Q: The target is a LysR family transcriptional regulator from Enterobacteriaceae: AQQNILALLHTFETAALHMSFTKAATTLSLTQGAVSQRMRSLESMLGFRLFIRMTRKLQLTDEGERLLSVLAFSLKRISDE

The starting antibody Fv is: VH: QVQLVQSGAEVKKPGSSVKVSCKASGGSIDKFSVSWVRQAPGQGLEWMGWIAPIFGMTNYAQKFQGRVIITADESSNTAYMELNSLKSEDTAVYYCAKLLFDDSDDDYDYGLVGFGIWGQGTMVTVSS VL: DIVLTQTPLSLPVSLGDQASISCRSSQSLLYDDGNNYLHWYLQKPGQSPKLLIYKASNRLSGVPDRFSGSGSGTDFTLKISRVEAEDLGVYFCSQDVTNKYYTFGAGTKLELK

Here is the predicted structure of the unmutated complex.
Amino acid sequence: AQQNILALLHTFETAALHMSFTKAATTLSLTQGAVSQRMRSLESMLGFRLFIRMTRKLQLTDEGERLLSVLAFSLKRISDE
Amino acid sequence: QVQLVQSGAEVKKPGSSVKVSCKASGGSIDKFSVSWVRQAPGQGLEWMGWIAPIFGMTNYAQKFQGRVIITADESSNTAYMELNSLKSEDTAVYYCAKLLFDDSDDDYDYGLVGFGIWGQGTMVTVSS
Amino acid sequence: DIVLTQTPLSLPVSLGDQASISCRSSQSLLYDDGNNYLHWYLQKPGQSPKLLIYKASNRLSGVPDRFSGSGSGTDFTLKISRVEAEDLGVYFCSQDVTNKYYTFGAGTKLELK
């Protein structure tokens, strides 16, 4: 359970920092479709939308920005260990 | 096949607090958010807030901000809603609910579906 | 906050009738992804609400095809082509377009004449 969530959260953080599923896919050695599916899975698990998916632009929702902020702090602490 | 089972009915006095439990089975509470919705007798539905499985994130409706506390205990697979400073207007059936998602392999028609799984409801009566 | 206004509040019918229930929103429910985040529930007496229609027009699996939803923006309609006894109860529309809050209409009671 925790391993699956952490992978999804890592994918989310990468996609959010790039604001691009394609760039996140390149960074993670995944297809763009795999990144998109991971984000749909994460949103389904959380029960709220993280991204606004527009034709030419990807944006975070307010909830997505909040999650990113929490993740950046938490993942940095885990990484520093 | 998540199922949500709530604690029994409660009678409370004005000014007191109530804590309603919502136990999940057929799925782990650390994998989905839990919302709380209430319904006063003969009235419509009012969403109160949710708790998400990541870091205990909560979001409360403005009407209940400061009076409601939603928590979750993973070890007992149970979510809780506590409502403080009860008034007669808080007399209602309180439901916990889980969102349902359309889980499609197709990239373009997926997402939030609505509250598809509900607990049976807990009647809370506030009277002097 | 987004207010949902349902009309009528009470809809008496005979079995086999067509029924039409309206939900009007104080703000557009059309989200930037092209979807209308308006949903329909049925609550039978003594039961929890049951989801019927999501994103304005999509029937949840197992919901009979006599139920249909339509509309966009601020005006939405739920139609029942031939009312059956199991369809009686209170219908609620709801929205979550802002991703922050869920609000519900006051309900429309579908009842026998």
């Amino acid at each position: 359970a925790q391993q699956n969530i952490l992978a999804l959260l890592h994918t989310f953080e990468t996609a959010a920092l790039h604001m691009s599923f394609t760039k996140a896919a390149t960074t993670l050695s995944l297809t763009q479709g795999a990144v998109s599916q991971r984000m749909r899975s994460l949103e389904s698990m959380l029960g709220f939308r993280l991204f606004i998916r527009m034709t030419r632009k990807l944006q975070l929702t307010d909830e997505g920005e909040r999650l990113l902020s929490v993740l950046a702090f938490s993942l940095k602490r885990i990484s520093d260990e | 096949q998540v199922q949500l089972v709530q604690s029994g009915a409660e009678v409370k006095k004005p000014g007191s607090s109530v804590k309603v439990s919502c136990k999940a089975s057929g799925g782990s509470i650390d994998k989905f958010s839990v919302s709380w919705v209430r319904q006063a007798p003969g009235q419509g539905l009012e969403w109160m807030g949710w708790i998400a499985p990541i870091f205990g994130m909560t979001n409360y409706a403005q009407k209940f901000q400061g009076r409601v506390i939603i928590t979750a205990d993973e070890s007992s697979n149970t979510a809780y809603m506590e409502l403080n400073s009860l008034k007669s207007e808080d007399t209602a059936v309180y439901y916990c609910a889980k969102l349902l998602f359309d889980d499609s392999d197709d990239d373009y028609d997926y997402g939030l579906v609505g509250f598809g799984i509900w607990g049976q409801g807990t009647m809370v009566t506030v009277s002097s | 906050d987004i207010v949902l206004t349902q009309t009528p509040l009470s809809l008496p019918v005979s079995l086999g009738d067509q029924a039409s229930i309206s939900c009007r929103s104080s703000q557009s429910l059309l989200y930037d992804d092209g979807n209308n985040y308006l949903h329909w529930y049925l609550q039978k007496p003594g039961q929890s609400p049951k989801l019927l229609i999501y994103k304005a027009s999509n029937r949840l699996s197992g919901v009979p095809d006599r139920f249909s939803g339509s509309g966009s923006g601020t005006d939405f309609t739920l139609k029942i082509s031939r009312v059956e006894a199991e369809d009686l109860g209170v219908y609620f529309c709801s929205q979550d377009v802002t991703n922050k809050y869920y609000t519900f209409g006051a309900g429309t009671k579908l009842e026998l004449k």

How does it sit?

A: It centres on target Gly47, Phe48 and Arg49. The heavy chain (HC) also reaches the preceding helix, while the light chain (LC) surrounds Arg49. Binder residues carry HC or LC, and unprefixed residues are the target's. Numbering is sequential along each chain. All structures here are computed, so every binding effect is a prediction, not a measurement.

Q: With HC serine 33 to tyrosine and HC phenylalanine 55 to leucine, how does binding compare?

A: It is predicted to be worse, so the start remains the incumbent. HC Ser33 lies beside Met45, Leu46 and Gly47, where tyrosine may not fit, but the variant has no reliable pose to confirm this.

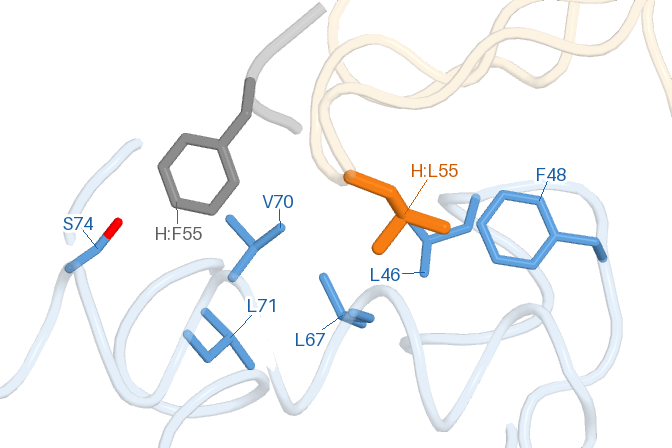
HC phenylalanine 55 to leucine, overlaid on the earlier pose near Leu46 and Leu71, with the old side chain gray, the new orange and target residues blue. Here and below, any dashes link polar atoms that lie close in one sampled model; the discussion ignores those that don't recur across predictions.

Q: Does HC lysine 31 to serine make a better binder?

A: Yes, by prediction, and it becomes the incumbent. Both side chains only graze the target, but HC Ser33 gains a backbone hydrogen bond with Ser44, and HC Phe55 replaces HC Ile54 against Leu46. The shorter residue may let the loops settle differently.

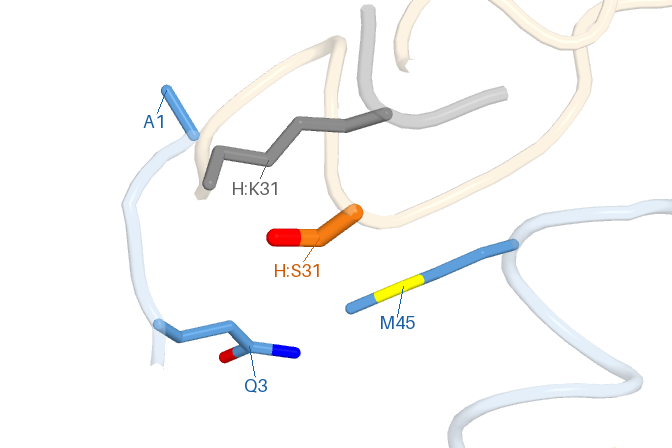
HC lysine 31 to serine, near Ala1 and Met45.

Q: What follows from LC aspartate 33 to serine and LC lysine 100 to leucine?

A: Modelled binding strengthens, and both carry forward. LC Ser33 meets Met54, while LC Leu100 trades lysine's Glu63 contact for Phe48. Leucine suits an aromatic neighbour, though neither substitution is tested alone.

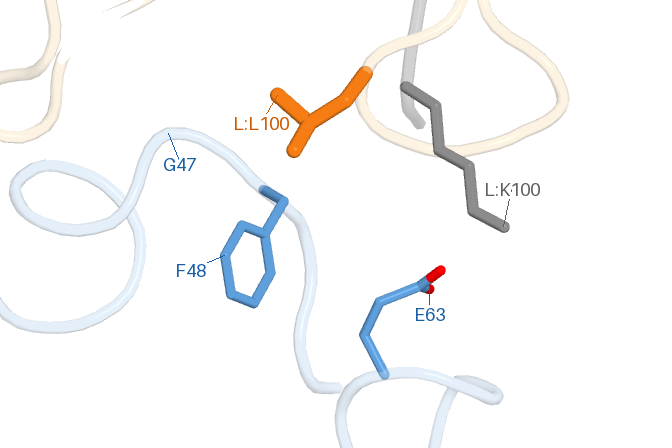
LC lysine 100 to leucine, near Phe48 and Glu63.

Q: How is binding affected by HC serine 33 to glutamine, LC asparagine 99 to tryptophan and LC leucine 100 to serine?

A: Very negatively, in the prediction. LC Trp99 loses asparagine's hydrogen bonds to Glu63 and the Arg49 backbone, both LC positions leave Phe48, and the pose shifts. New bonds from HC Gln33 to Gly47 and LC Ser100 to Glu63 apparently cannot compensate.

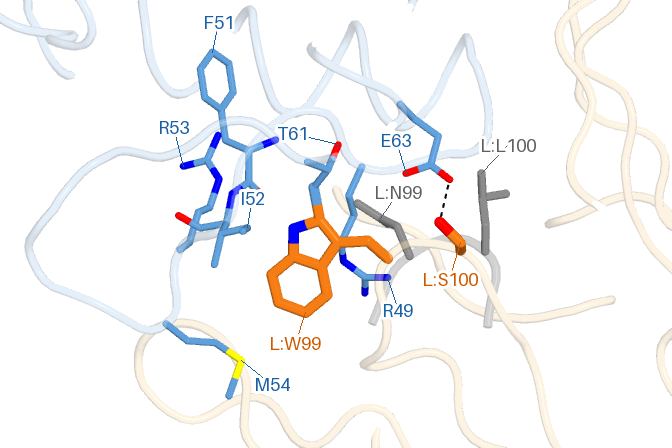
LC asparagine 99 to tryptophan and LC leucine 100 to serine near Arg49 and Glu63, with the old binder overlaid on the new pose.

Q: How does a design with HC phenylalanine 101 to leucine, HC tyrosine 110 to serine, LC tyrosine 31 to leucine and LC serine 33 to aspartate compare?

A: It is expected to bind better and becomes the incumbent. HC Leu101 keeps the Arg40 contact and adds Ser44, HC Ser110 hydrogen-bonds to Glu43 instead of Ser36, and HC Asp102 gains a salt bridge with Arg40. LC Leu31 makes less contact than tyrosine, and the restored LC Asp33 meets Ile52. Smaller side chains may suit this charged helix, but individual contributions are unresolved.

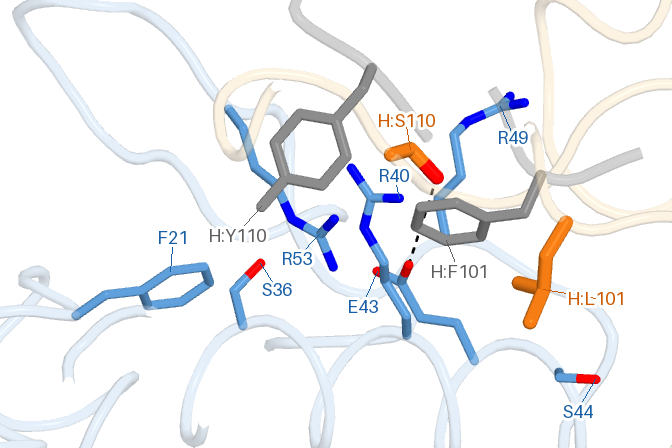
HC tyrosine 110 to serine and HC phenylalanine 101 to leucine, near Arg40, Glu43 and Ser44.

Q: Is LC aspartate 32 to proline an improvement?

A: No, predicted binding is on par, so the incumbent stays. Proline keeps the Met54 contact and adds Ile52, while the Arg40 salt bridge disappears.

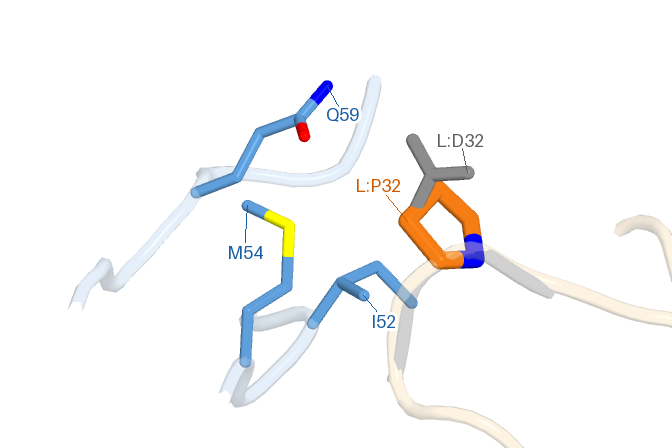
LC aspartate 32 to proline, near Ile52 and Met54.

Q: What consequence do HC tryptophan 50 to tyrosine, HC alanine 52 to methionine and HC aspartate 109 to tyrosine have?

A: Essentially none for computed binding. HC Tyr50 and HC Met52 retain contact with Leu46, and HC Tyr109 spreads across Phe21 and the helix around Arg40. Lost contacts with Ile5 and Leu42, plus the lost Arg40 salt bridge, may offset that.

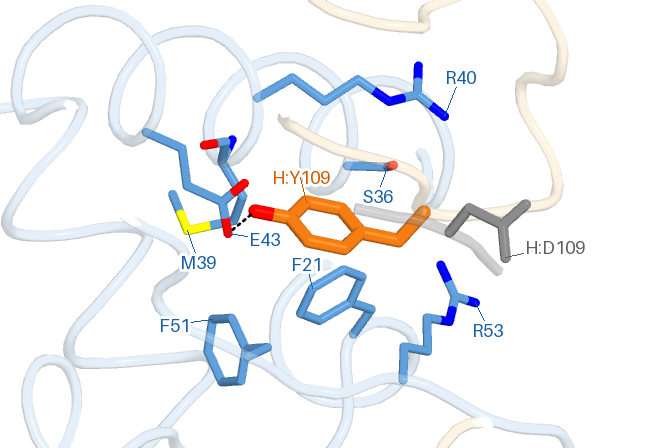
HC aspartate 109 to tyrosine, near Phe21, Arg40 and Glu43.

Q: How do HC valine 34 to isoleucine, HC leucine 101 to proline, LC leucine 31 to tyrosine and LC aspartate 32 to glycine affect binding?

A: Hardly at all, as modelled. HC Pro101 releases Arg40 and Ser44, LC Gly32 loosens from Met54, and LC Tyr31 gains Ile52. HC Ile34, like valine, makes no lasting contact. The contacts do not clearly explain the tie.

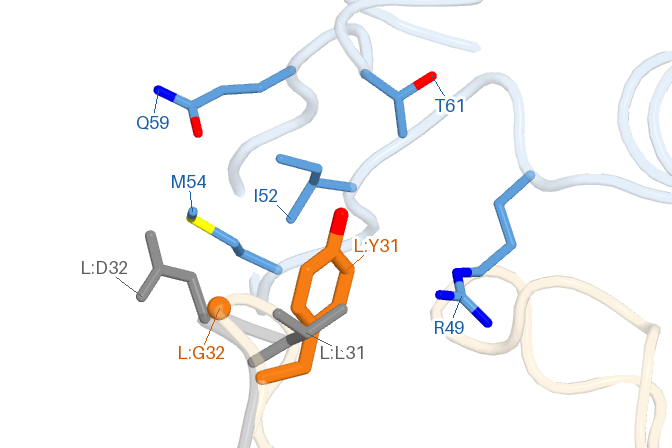
LC leucine 31 to tyrosine and LC aspartate 32 to glycine, near Ile52 and Met54.

Q: After HC threonine 58 to glutamate and LC threonine 98 to serine, how does binding compare?

A: It is predicted to be comparable. Both positions seem peripheral: before and after, the first has no stable contact and the second only brushes Arg49.

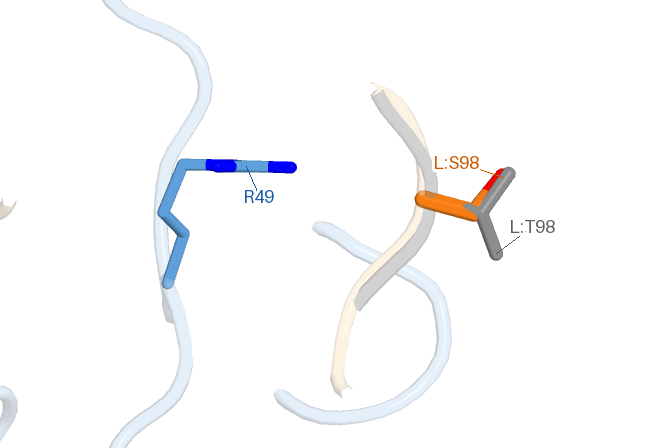
LC threonine 98 to serine, near Arg49.

Q: Does LC aspartate 96 to glutamine beat the incumbent?

A: No, it is a poorer binder by prediction. The backbone hydrogen bond to Arg49 survives, but neutral glutamine cannot keep the salt bridge. This lone substitution suggests the negative charge matters.

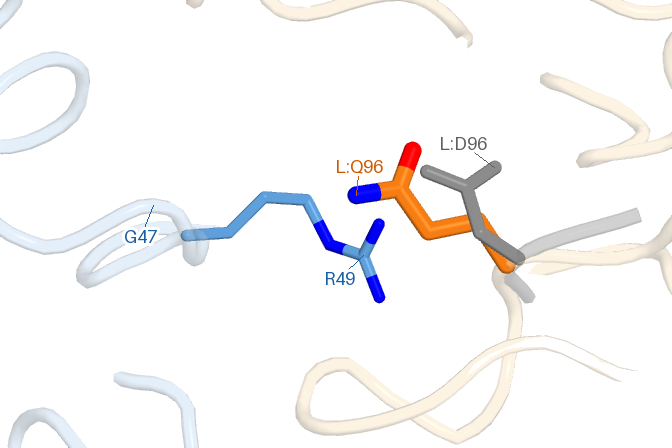
LC aspartate 96 to glutamine, near Gly47 and Arg49.

Q: What comes of HC serine 33 to glycine, HC glycine 111 to phenylalanine and LC aspartate 96 to tyrosine?

A: Computed binding becomes much weaker, with no dependable pose. Tyrosine removes the charge paired with Arg49, glycine may loosen the loop bonded to Ser44, and phenylalanine may crowd the helix. Any could contribute.

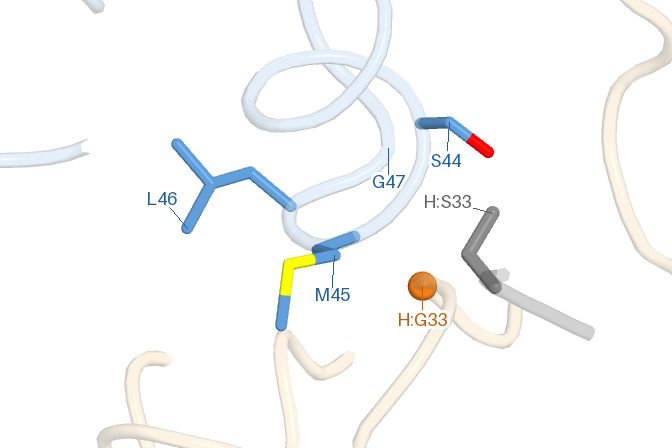
HC serine 33 to glycine, near Ser44 and Gly47.

Q: How is binding affected by HC aspartate 109 to glutamate, LC valine 97 to aspartate, LC asparagine 99 to arginine and LC leucine 100 to lysine?

A: It is expected to fall sharply, and the pose is uncertain. In the incumbent, HC Asp109 bonds to Arg53, and these LC residues hold Phe48, Arg49 and Glu63. Added positive charges near Arg49 may be repelled.

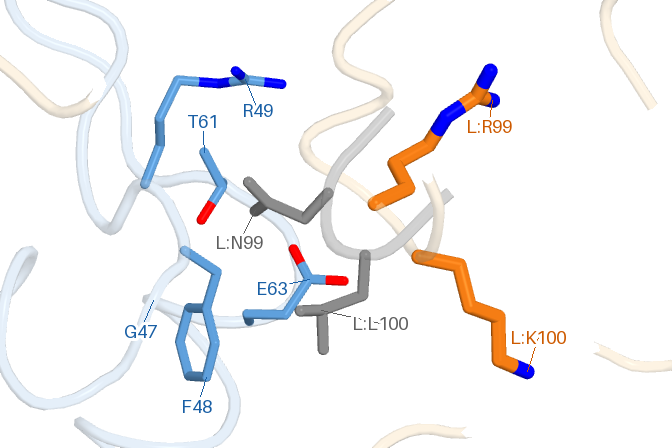
LC asparagine 99 to arginine and LC leucine 100 to lysine, overlaid on the earlier pose near Phe48, Arg49 and Glu63.

Q: With HC serine 104 to asparagine and LC aspartate 33 to leucine, how does the design compare?

A: Modelled binding is similar, so the incumbent stays. LC Leu33 exchanges Ile52 for Arg53, Met54 and Thr55, while HC Asn104 makes no lasting contact. Lost HC bonds to Arg40 and Arg53 may cancel the added packing.

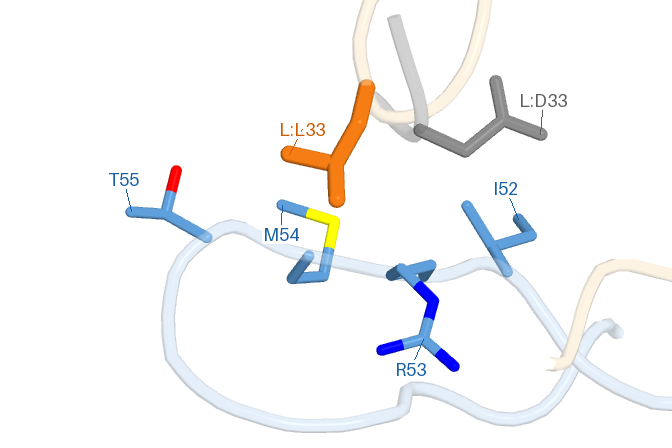
LC aspartate 33 to leucine, near Arg53, Met54 and Thr55.

Q: Is a design with HC serine 28 to methionine, HC serine 33 to valine, LC aspartate 32 to tryptophan and LC tyrosine 37 to glutamate better?

A: No, it is predicted to bind far worse. The substitutions may disturb HC Ser33's bond to Ser44, LC Asp32's contact with Met54 and LC Tyr37's with Arg49. Without a trustworthy pose, the cause stays open.

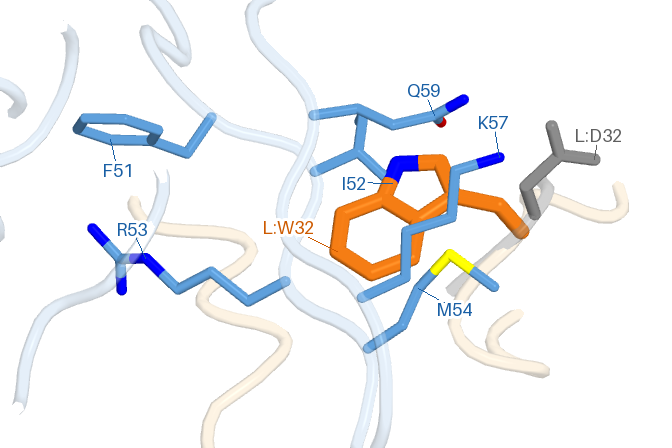
LC aspartate 32 to tryptophan, overlaid on the earlier pose near Ile52 and Met54.

Q: What is the consequence of HC tryptophan 50 to aspartate, LC asparagine 35 to tyrosine and LC threonine 98 to serine?

A: Predicted binding strengthens, and all three are kept. The contacts do not explain why: HC Asp50 gives up tryptophan's hydrogen bond to Leu46 and its packing against Leu46 and Phe48, LC Tyr35 has no stable contact, and LC Ser98 only skims Arg49.

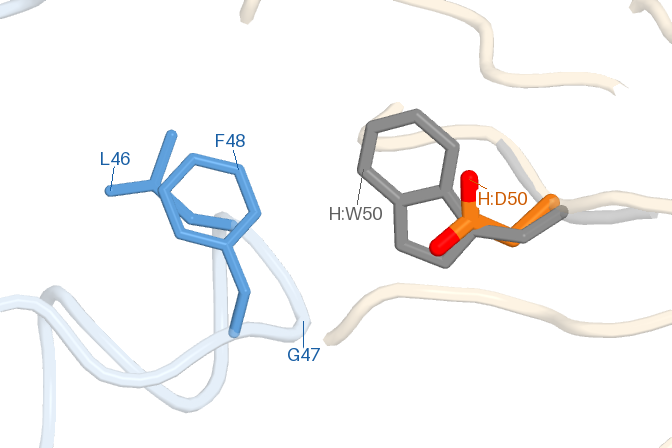
HC tryptophan 50 to aspartate, near Leu46, Gly47 and Phe48.

Q: Which design ranks best overall?

A: That one, with a confidently modelled interface and far better predicted binding than the start. It carries HC Ser31, HC Asp50, HC Leu101, HC Ser110, LC Leu31, LC Tyr35, LC Ser98 and LC Leu100: VH: QVQLVQSGAEVKKPGSSVKVSCKASGGSIDSFSVSWVRQAPGQGLEWMGDIAPIFGMTNYAQKFQGRVIITADESSNTAYMELNSLKSEDTAVYYCAKLLLDDSDDDYDSGLVGFGIWGQGTMVTVSS VL: DIVLTQTPLSLPVSLGDQASISCRSSQSLLLDDGYNYLHWYLQKPGQSPKLLIYKASNRLSGVPDRFSGSGSGTDFTLKISRVEAEDLGVYFCSQDVSNLYYTFGAGTKLELK

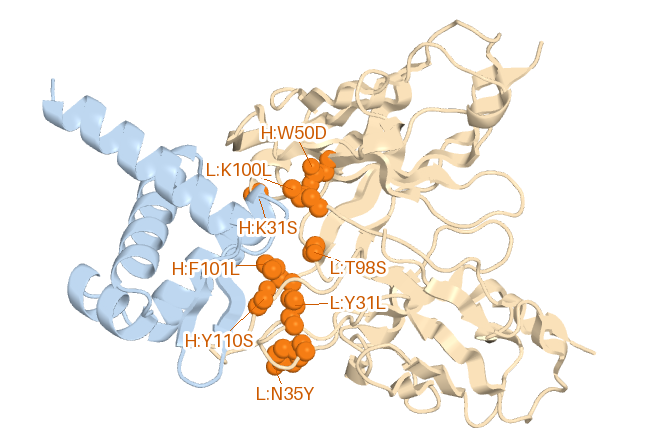
The final complex, with the target pale blue, the binder pale orange and side chains that differ from the start as orange spheres.

Q: What does this target want from a binder?

A: Around Arg49, the predictions favor the negative charge of LC Asp96, supported by aromatic LC Tyr37 and the hydrogen-bonding amide of LC Asn99. They favor hydrophobic partners for Phe48 and Leu46, such as LC Leu100 and HC Phe55. Along the Arg40 to Met45 helix, they favor modest side chains: HC Ser31 and, on evidence from grouped substitutions, HC Ser33, HC Leu101 and HC Ser110.

Avoid neutralizing LC Asp96, and be wary of replacing HC Ser33 or LC Asn99: every design doing so ranks lower, though always with other substitutions. Extra packing alone does not reliably improve predicted binding.